User: The target is 4a-hydroxytetrahydrobiopterin dehydratase from Leptospira.

Target sequence: MGNSPVPHSVEQIRKELPPTWKITTVDAVSKIVRVYKLSQYLDGIKVITVLANLANDMDHHPEILLSYSSVRVEVYTHSLKGLSSFDLQFALSAENLLSDL

Starting minibinder: SRRELLEEIRRILDELERKGARDVEDFRRYKERVKRLLEKLGDQDEARIAEKMYRRFAEEAAKLGEGEKRKLLKSAVKRFIAIFRPWLKIQLSR

Reply: All structures and effects on binding here are computed from models of the complex, not measured.

User: What does mutating the binder's aspartate 45 to phenylalanine do?

Reply: Asp45, in helix 3, has no assignable contacts, because the starting design cannot be placed reliably on the target. The mutation is predicted to be deleterious. The placement stays uncertain, so contacts cannot explain why.

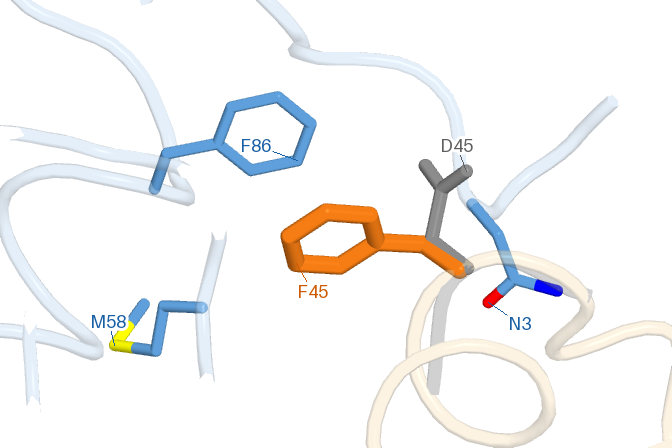
Aspartate 45 to phenylalanine, with the old binder laid onto the new pose, the old side chain in gray, the new in orange, and target Asn3, Met58 and Phe86 in blue. In every panel, a dashed line is a polar contact in that particular model; some don't hold up in repeat predictions, and the text doesn't count them.

User: What about arginine 56 to isoleucine?

Reply: The partners of Arg56, also in helix 3, are likewise uncertain. This design comes out about level with the start in the prediction and still lacks a dependable pose.

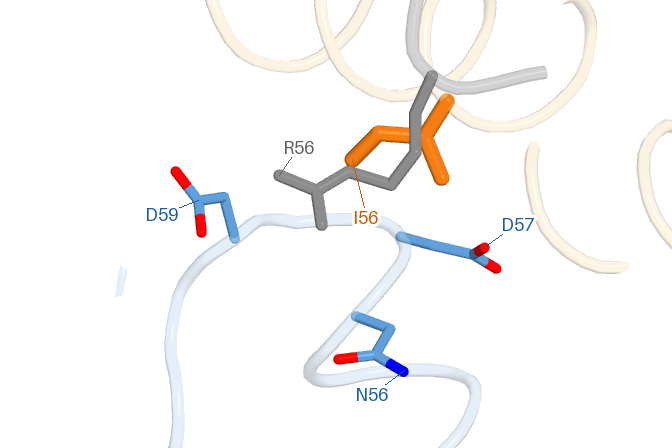
Arginine 56 to isoleucine, with target Asn56, Asp57 and Asp59.

User: And aspartate 45 to isoleucine?

Reply: Again Asp45 has no trustworthy contacts to compare. The design underperforms in silico, its pose unresolved. Both hydrophobic replacements fall behind, which may mean this position prefers a small or polar side chain.

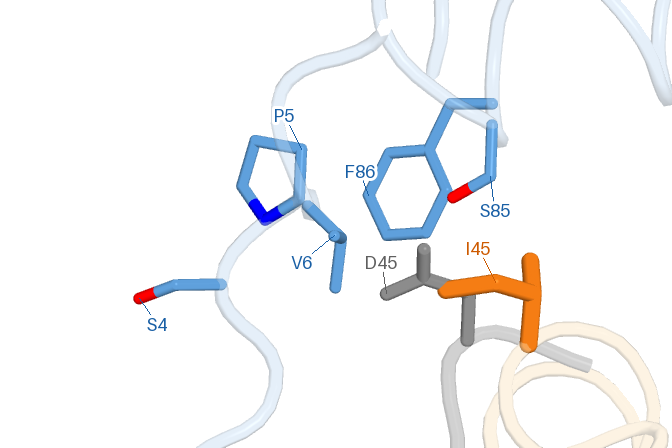
Aspartate 45 to isoleucine, with target Ser4, Pro5, Val6, Ser85 and Phe86.

User: How does arginine 48 to alanine fare?

Reply: What Arg48 touches from helix 3 is unclear. The mutation is predicted to be neutral, and Ala48 makes no consistent contact with the target.

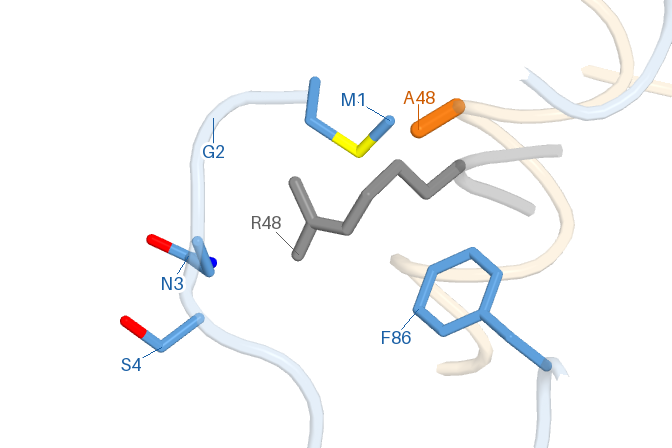
Arginine 48 to alanine, with target Met1, Gly2, Asn3, Ser4 and Phe86.

User: What if a charge is reversed, arginine 79 to glutamate?

Reply: Arg79 lies in helix 4, with no partners that can be assigned in the starting design. The modelled interface is about unchanged, and the pose is too doubtful to interpret.

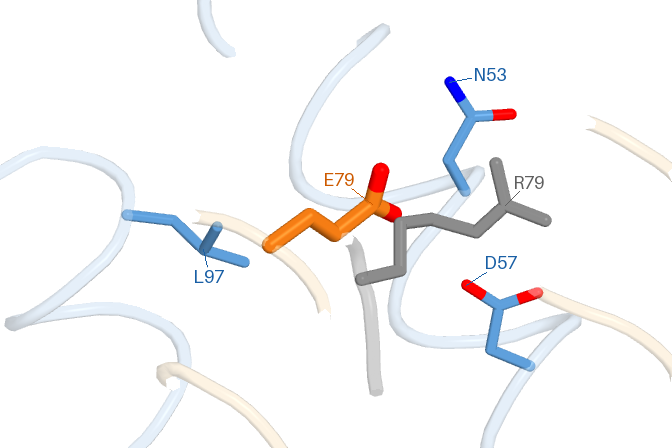
Arginine 79 to glutamate, with target Asn53, Asp57 and Leu97.

User: And isoleucine 90 to tyrosine?

Reply: Ile90 is late in helix 4, its contacts also undetermined. This design comes out behind in the prediction. With no reliable placement, the cause remains open.

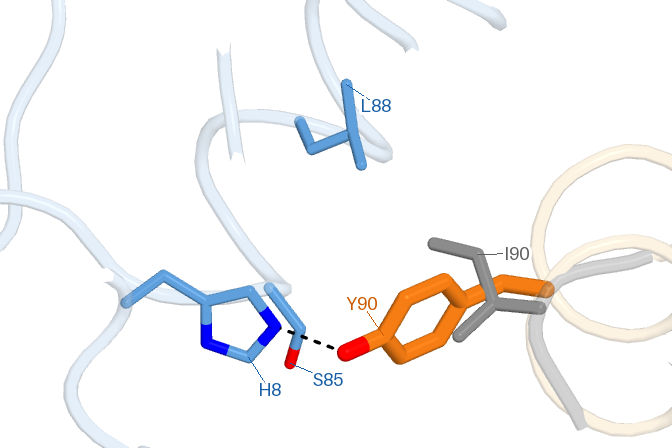
Isoleucine 90 to tyrosine, with the old binder laid onto the new pose and target His8, Ser85 and Leu88.

User: What happens with isoleucine 83 to valine?

Reply: Ile83, in helix 4, has no established partners in the starting model. Removing one methyl group is predicted to be neutral, so the start remains the running best. The backbone of Val83 hydrogen-bonds to target Gln89, without an overall advantage.

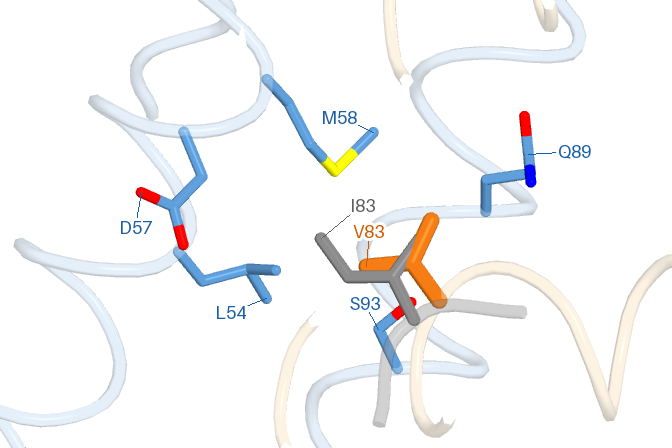
Isoleucine 83 to valine, with target Leu54, Asp57, Met58, Gln89 and Ser93.

User: What about methionine 53 to isoleucine?

Reply: Met53 sits in helix 3, with its contacts unresolved. The modelled interface improves greatly, and this design becomes the running best. Ile53 rests against target Asp57 in a pose that can now be interpreted. A compact, branched side chain may fit here better than long, flexible methionine.

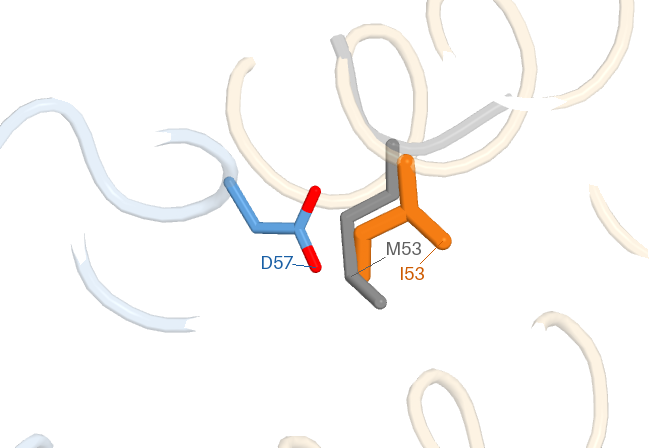
Methionine 53 to isoleucine, with the old binder laid onto the new pose and target Asp57.

User: Keeping Ile53, what does glutamate 46 to glutamine do?

Reply: Glu46, in helix 3, only grazes target Gln89. The new design comes out far ahead in the prediction and takes over as the running best. Gln46 hydrogen-bonds to Gln89, plausibly because an amide can both donate and accept, and costs less to shield from water than a charge.

Elsewhere, binder Lys52 gains a salt bridge with target Asp59, and the backbone of binder Ala82 switches its hydrogen bond from target Asn96 to target Ser93. Binder Ile90 loses contact with target Leu92.

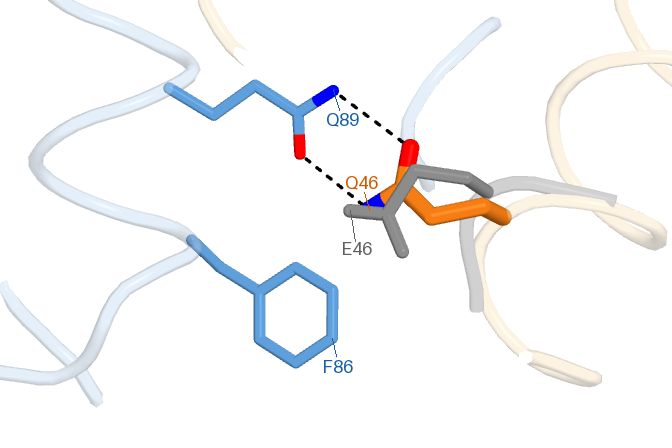
Glutamate 46 to glutamine, with target Phe86 and Gln89.

User: On that background, how about arginine 56 to glutamine?

Reply: Arg56 forms a salt bridge with target Asp57, lies against that residue and target Asn56, and hydrogen-bonds to the side chain and backbone of target Asn53. The mutation is predicted to be deleterious.

Gln56 merely brushes Asn56 and Asp57, probably lacking the reach and charge to hold the network together. Binder Ser93 gains a hydrogen bond to target Glu16, but binder Arg79 and Ile90 lose their packing against target Leu97 and Glu16, respectively. Isoleucine may have been neutral here because the starting design had no settled interface to disrupt.

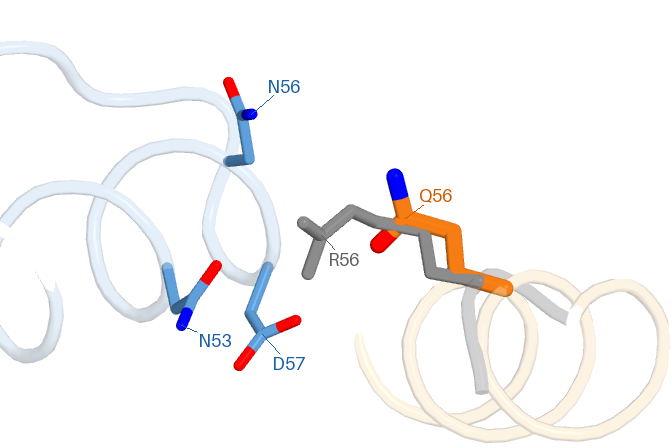
Arginine 56 to glutamine, with target Asn53, Asn56 and Asp57.

User: And proline 86 to alanine?

Reply: Pro86, within helix 4, leans on target Leu92. The alanine design outperforms the running best in silico and replaces it. Ala86 nestles against target Gln89, Leu92 and Ser93. Binder Ile90 trades target Glu16 for Gln89 and Leu92, and the backbone bond from binder Ala82 returns from target Ser93 to Asn96.

Proline lacks the backbone hydrogen used in helical bonding, so alanine may let a more regular helix lie along the target.

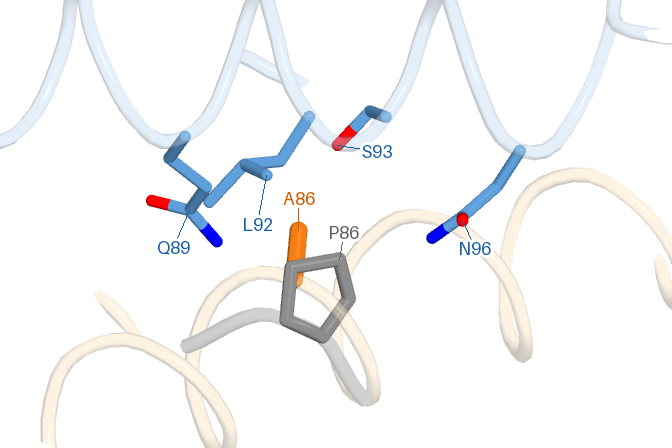
Proline 86 to alanine, with target Gln89, Leu92, Ser93 and Asn96.

User: With Ala86 carried forward, what does glutamine 46 to leucine do?

Reply: Gln46 holds a hydrogen bond to target Gln89. The modelled interface deteriorates sharply. Leu46 hardly reaches Gln89, and binder Asp45, Ile49 and Lys52 lose their respective contacts with target Phe86, Met58 and Asp59, although Asp45 picks up target Asn3. Since glutamate also trails glutamine, the position seems to need a side chain that is polar yet uncharged.

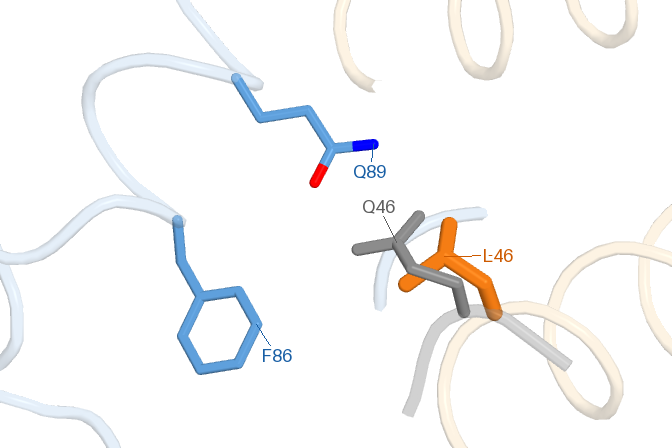
Glutamine 46 to leucine, with target Phe86 and Gln89.

User: What about glutamine 44 to arginine?

Reply: Gln44, in helix 3, has no persistent target partner. The mutation is predicted to be neutral and is not kept. Arg44 just skims target Gly2, suggesting a position on the fringe of the interface.

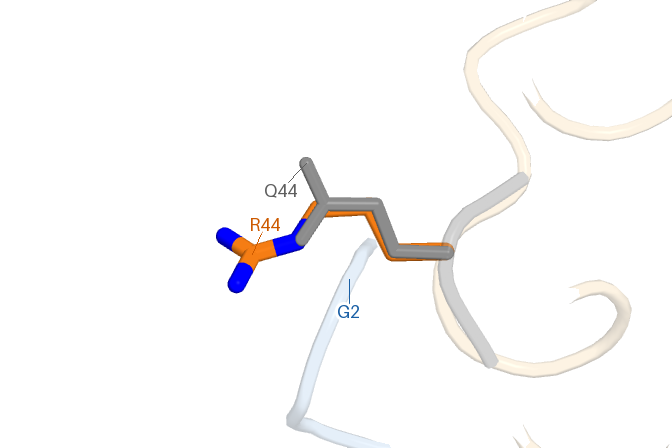
Glutamine 44 to arginine, with target Gly2.

User: How does lysine 78 to threonine compare?

Reply: Lys78, in helix 4, lies against target Leu97. The design roughly matches the running best in silico, which stays in place. The shorter Thr78 scarcely meets Leu97, while binder Asp45 gains contact with target Gly2. The lysine's packing appears dispensable.

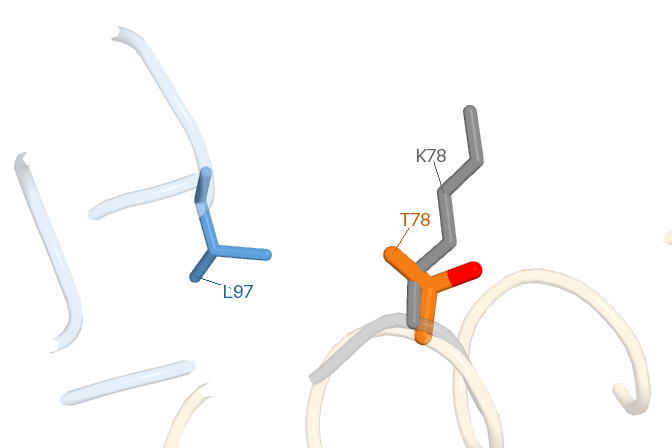
Lysine 78 to threonine, with target Leu97.

User: And arginine 94 to asparagine?

Reply: Arg94, in the binder's terminal loop, makes a hydrogen bond to target His8 and a salt bridge with target Glu16. The design comes out about even in the prediction and is not adopted. Asn94 keeps neither interaction. Such bonds at a chain end may add little, since mobility and competing water can offset them.

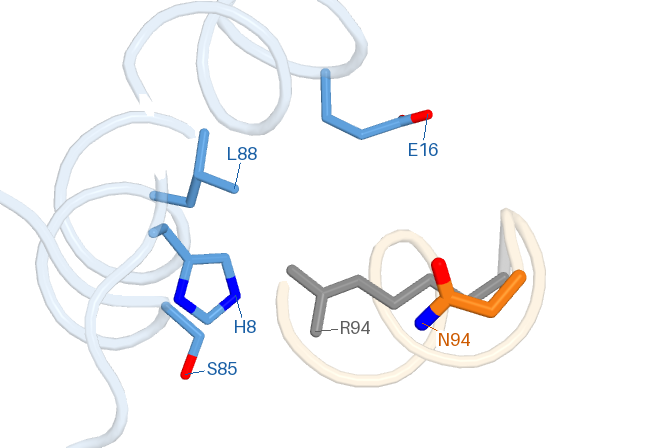
Arginine 94 to asparagine, with target His8, Glu16, Ser85 and Leu88.

User: What does isoleucine 53 to valine do?

Reply: Ile53 sits against target Asp57. The mutation is predicted to be neutral, so isoleucine stays. Val53 preserves that contact, though binder Lys52 loses its hydrogen bond to the backbone of target Asn56, and binder Ile83 no longer touches Asp57. Either branched, nonpolar residue seems sufficient.

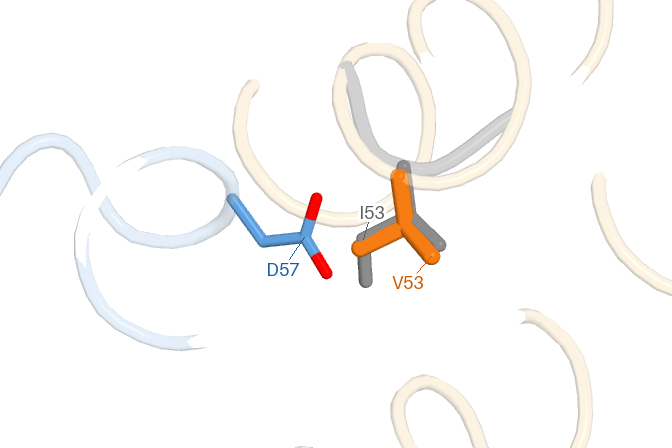
Isoleucine 53 to valine, with target Asp57.

User: And isoleucine 53 to glutamate?

Reply: Starting from the same contact between Ile53 and target Asp57, this design underperforms in silico. Glu53 still touches Asp57, but brings two negative charges together, and their repulsion is the likely cost. The contacts lost with valine disappear here too, along with a hydrogen bond from binder Arg56 to target Asn53.

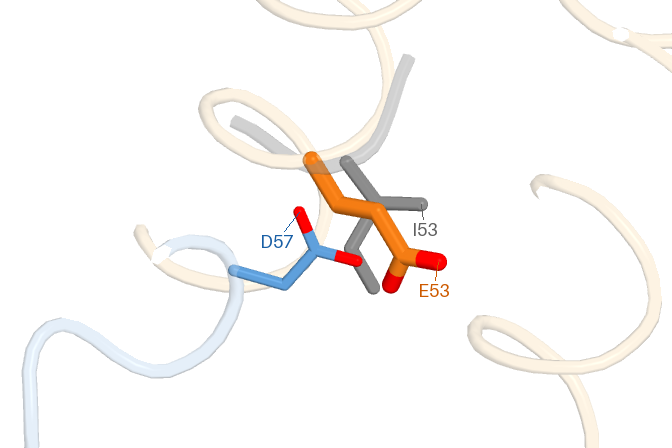
Isoleucine 53 to glutamate, with target Asp57.

User: What about isoleucine 83 to glutamate?

Reply: In the running best, Ile83 fits against target Leu54, Asp57 and Met58, and its backbone hydrogen-bonds to target Gln89. The modelled interface deteriorates. Glu83 retains only Leu54 and Asp57, placing its charge near the aspartate.

Binder Lys52 loses its bonds to target Asn56 and Asp59, and target Gln89 exchanges contact with binder Ala86 for binder Trp87. This partly hydrophobic, partly acidic patch probably suits a nonpolar residue, consistent with valine being tolerated in the starting design.

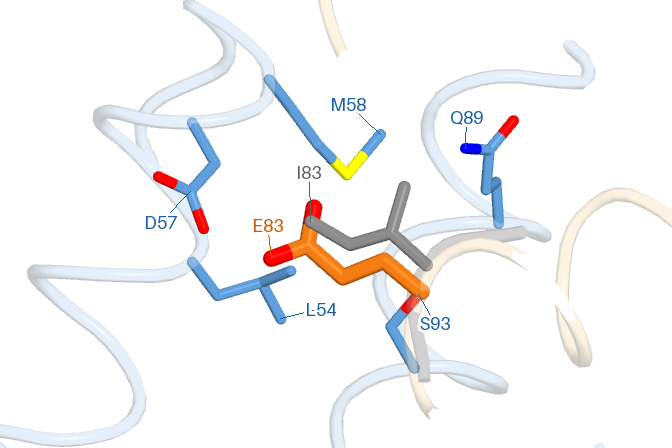
Isoleucine 83 to glutamate, with target Leu54, Asp57, Met58, Gln89 and Ser93.

User: Which design is best overall?

Reply: It combines methionine 53 to isoleucine, glutamate 46 to glutamine and proline 86 to alanine. It comes out far ahead of the start in the prediction, with a confidently modelled interface.

Its sequence: SRRELLEEIRRILDELERKGARDVEDFRRYKERVKRLLEKLGDQDQARIAEKIYRRFAEEAAKLGEGEKRKLLKSAVKRFIAIFRAWLKIQLSR

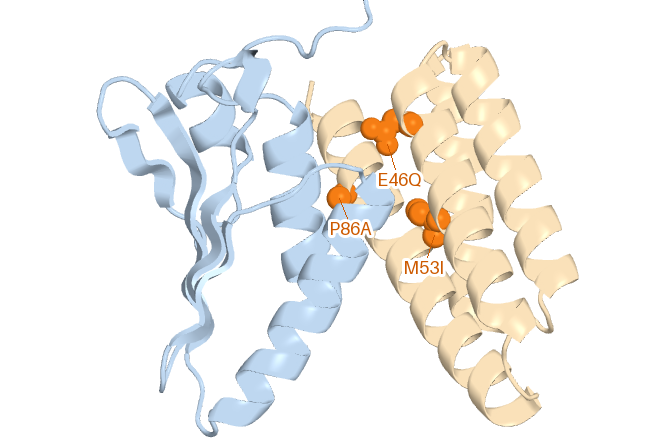
The whole final complex, with the target in pale blue, the binder in pale orange and the side chains that differ from the start as orange spheres.

User: What does this target want from a binder?

Reply: The predictions favor binder helices 3 and 4 lying across the target helices that carry Asp57 and Gln89. Around target Asp57, they favor compact, branched nonpolar residues at binder positions 53 and 83, bordered by positive charges. Binder Arg56 and Arg79 pair with Asp57, and binder Lys52 with target Asp59, though only Arg56 has a mutation supporting its importance.

Around target Gln89, they favor a neutral amide at binder position 46 and a small, helix-friendly residue at 86. Binder Ile49, Ala82 and Ile90 add nonpolar packing against target Met58, Leu97 and Leu92, respectively, while binder positions 44, 78 and 94 appear tolerant.

The predictions disfavor glutamate at binder positions 46, 53 and 83, leucine at 46, methionine at 53, glutamine at 56 and proline at 86. Large hydrophobic residues at 45 and tyrosine at 90 also look unfavorable, although that evidence comes from designs with uncertain poses.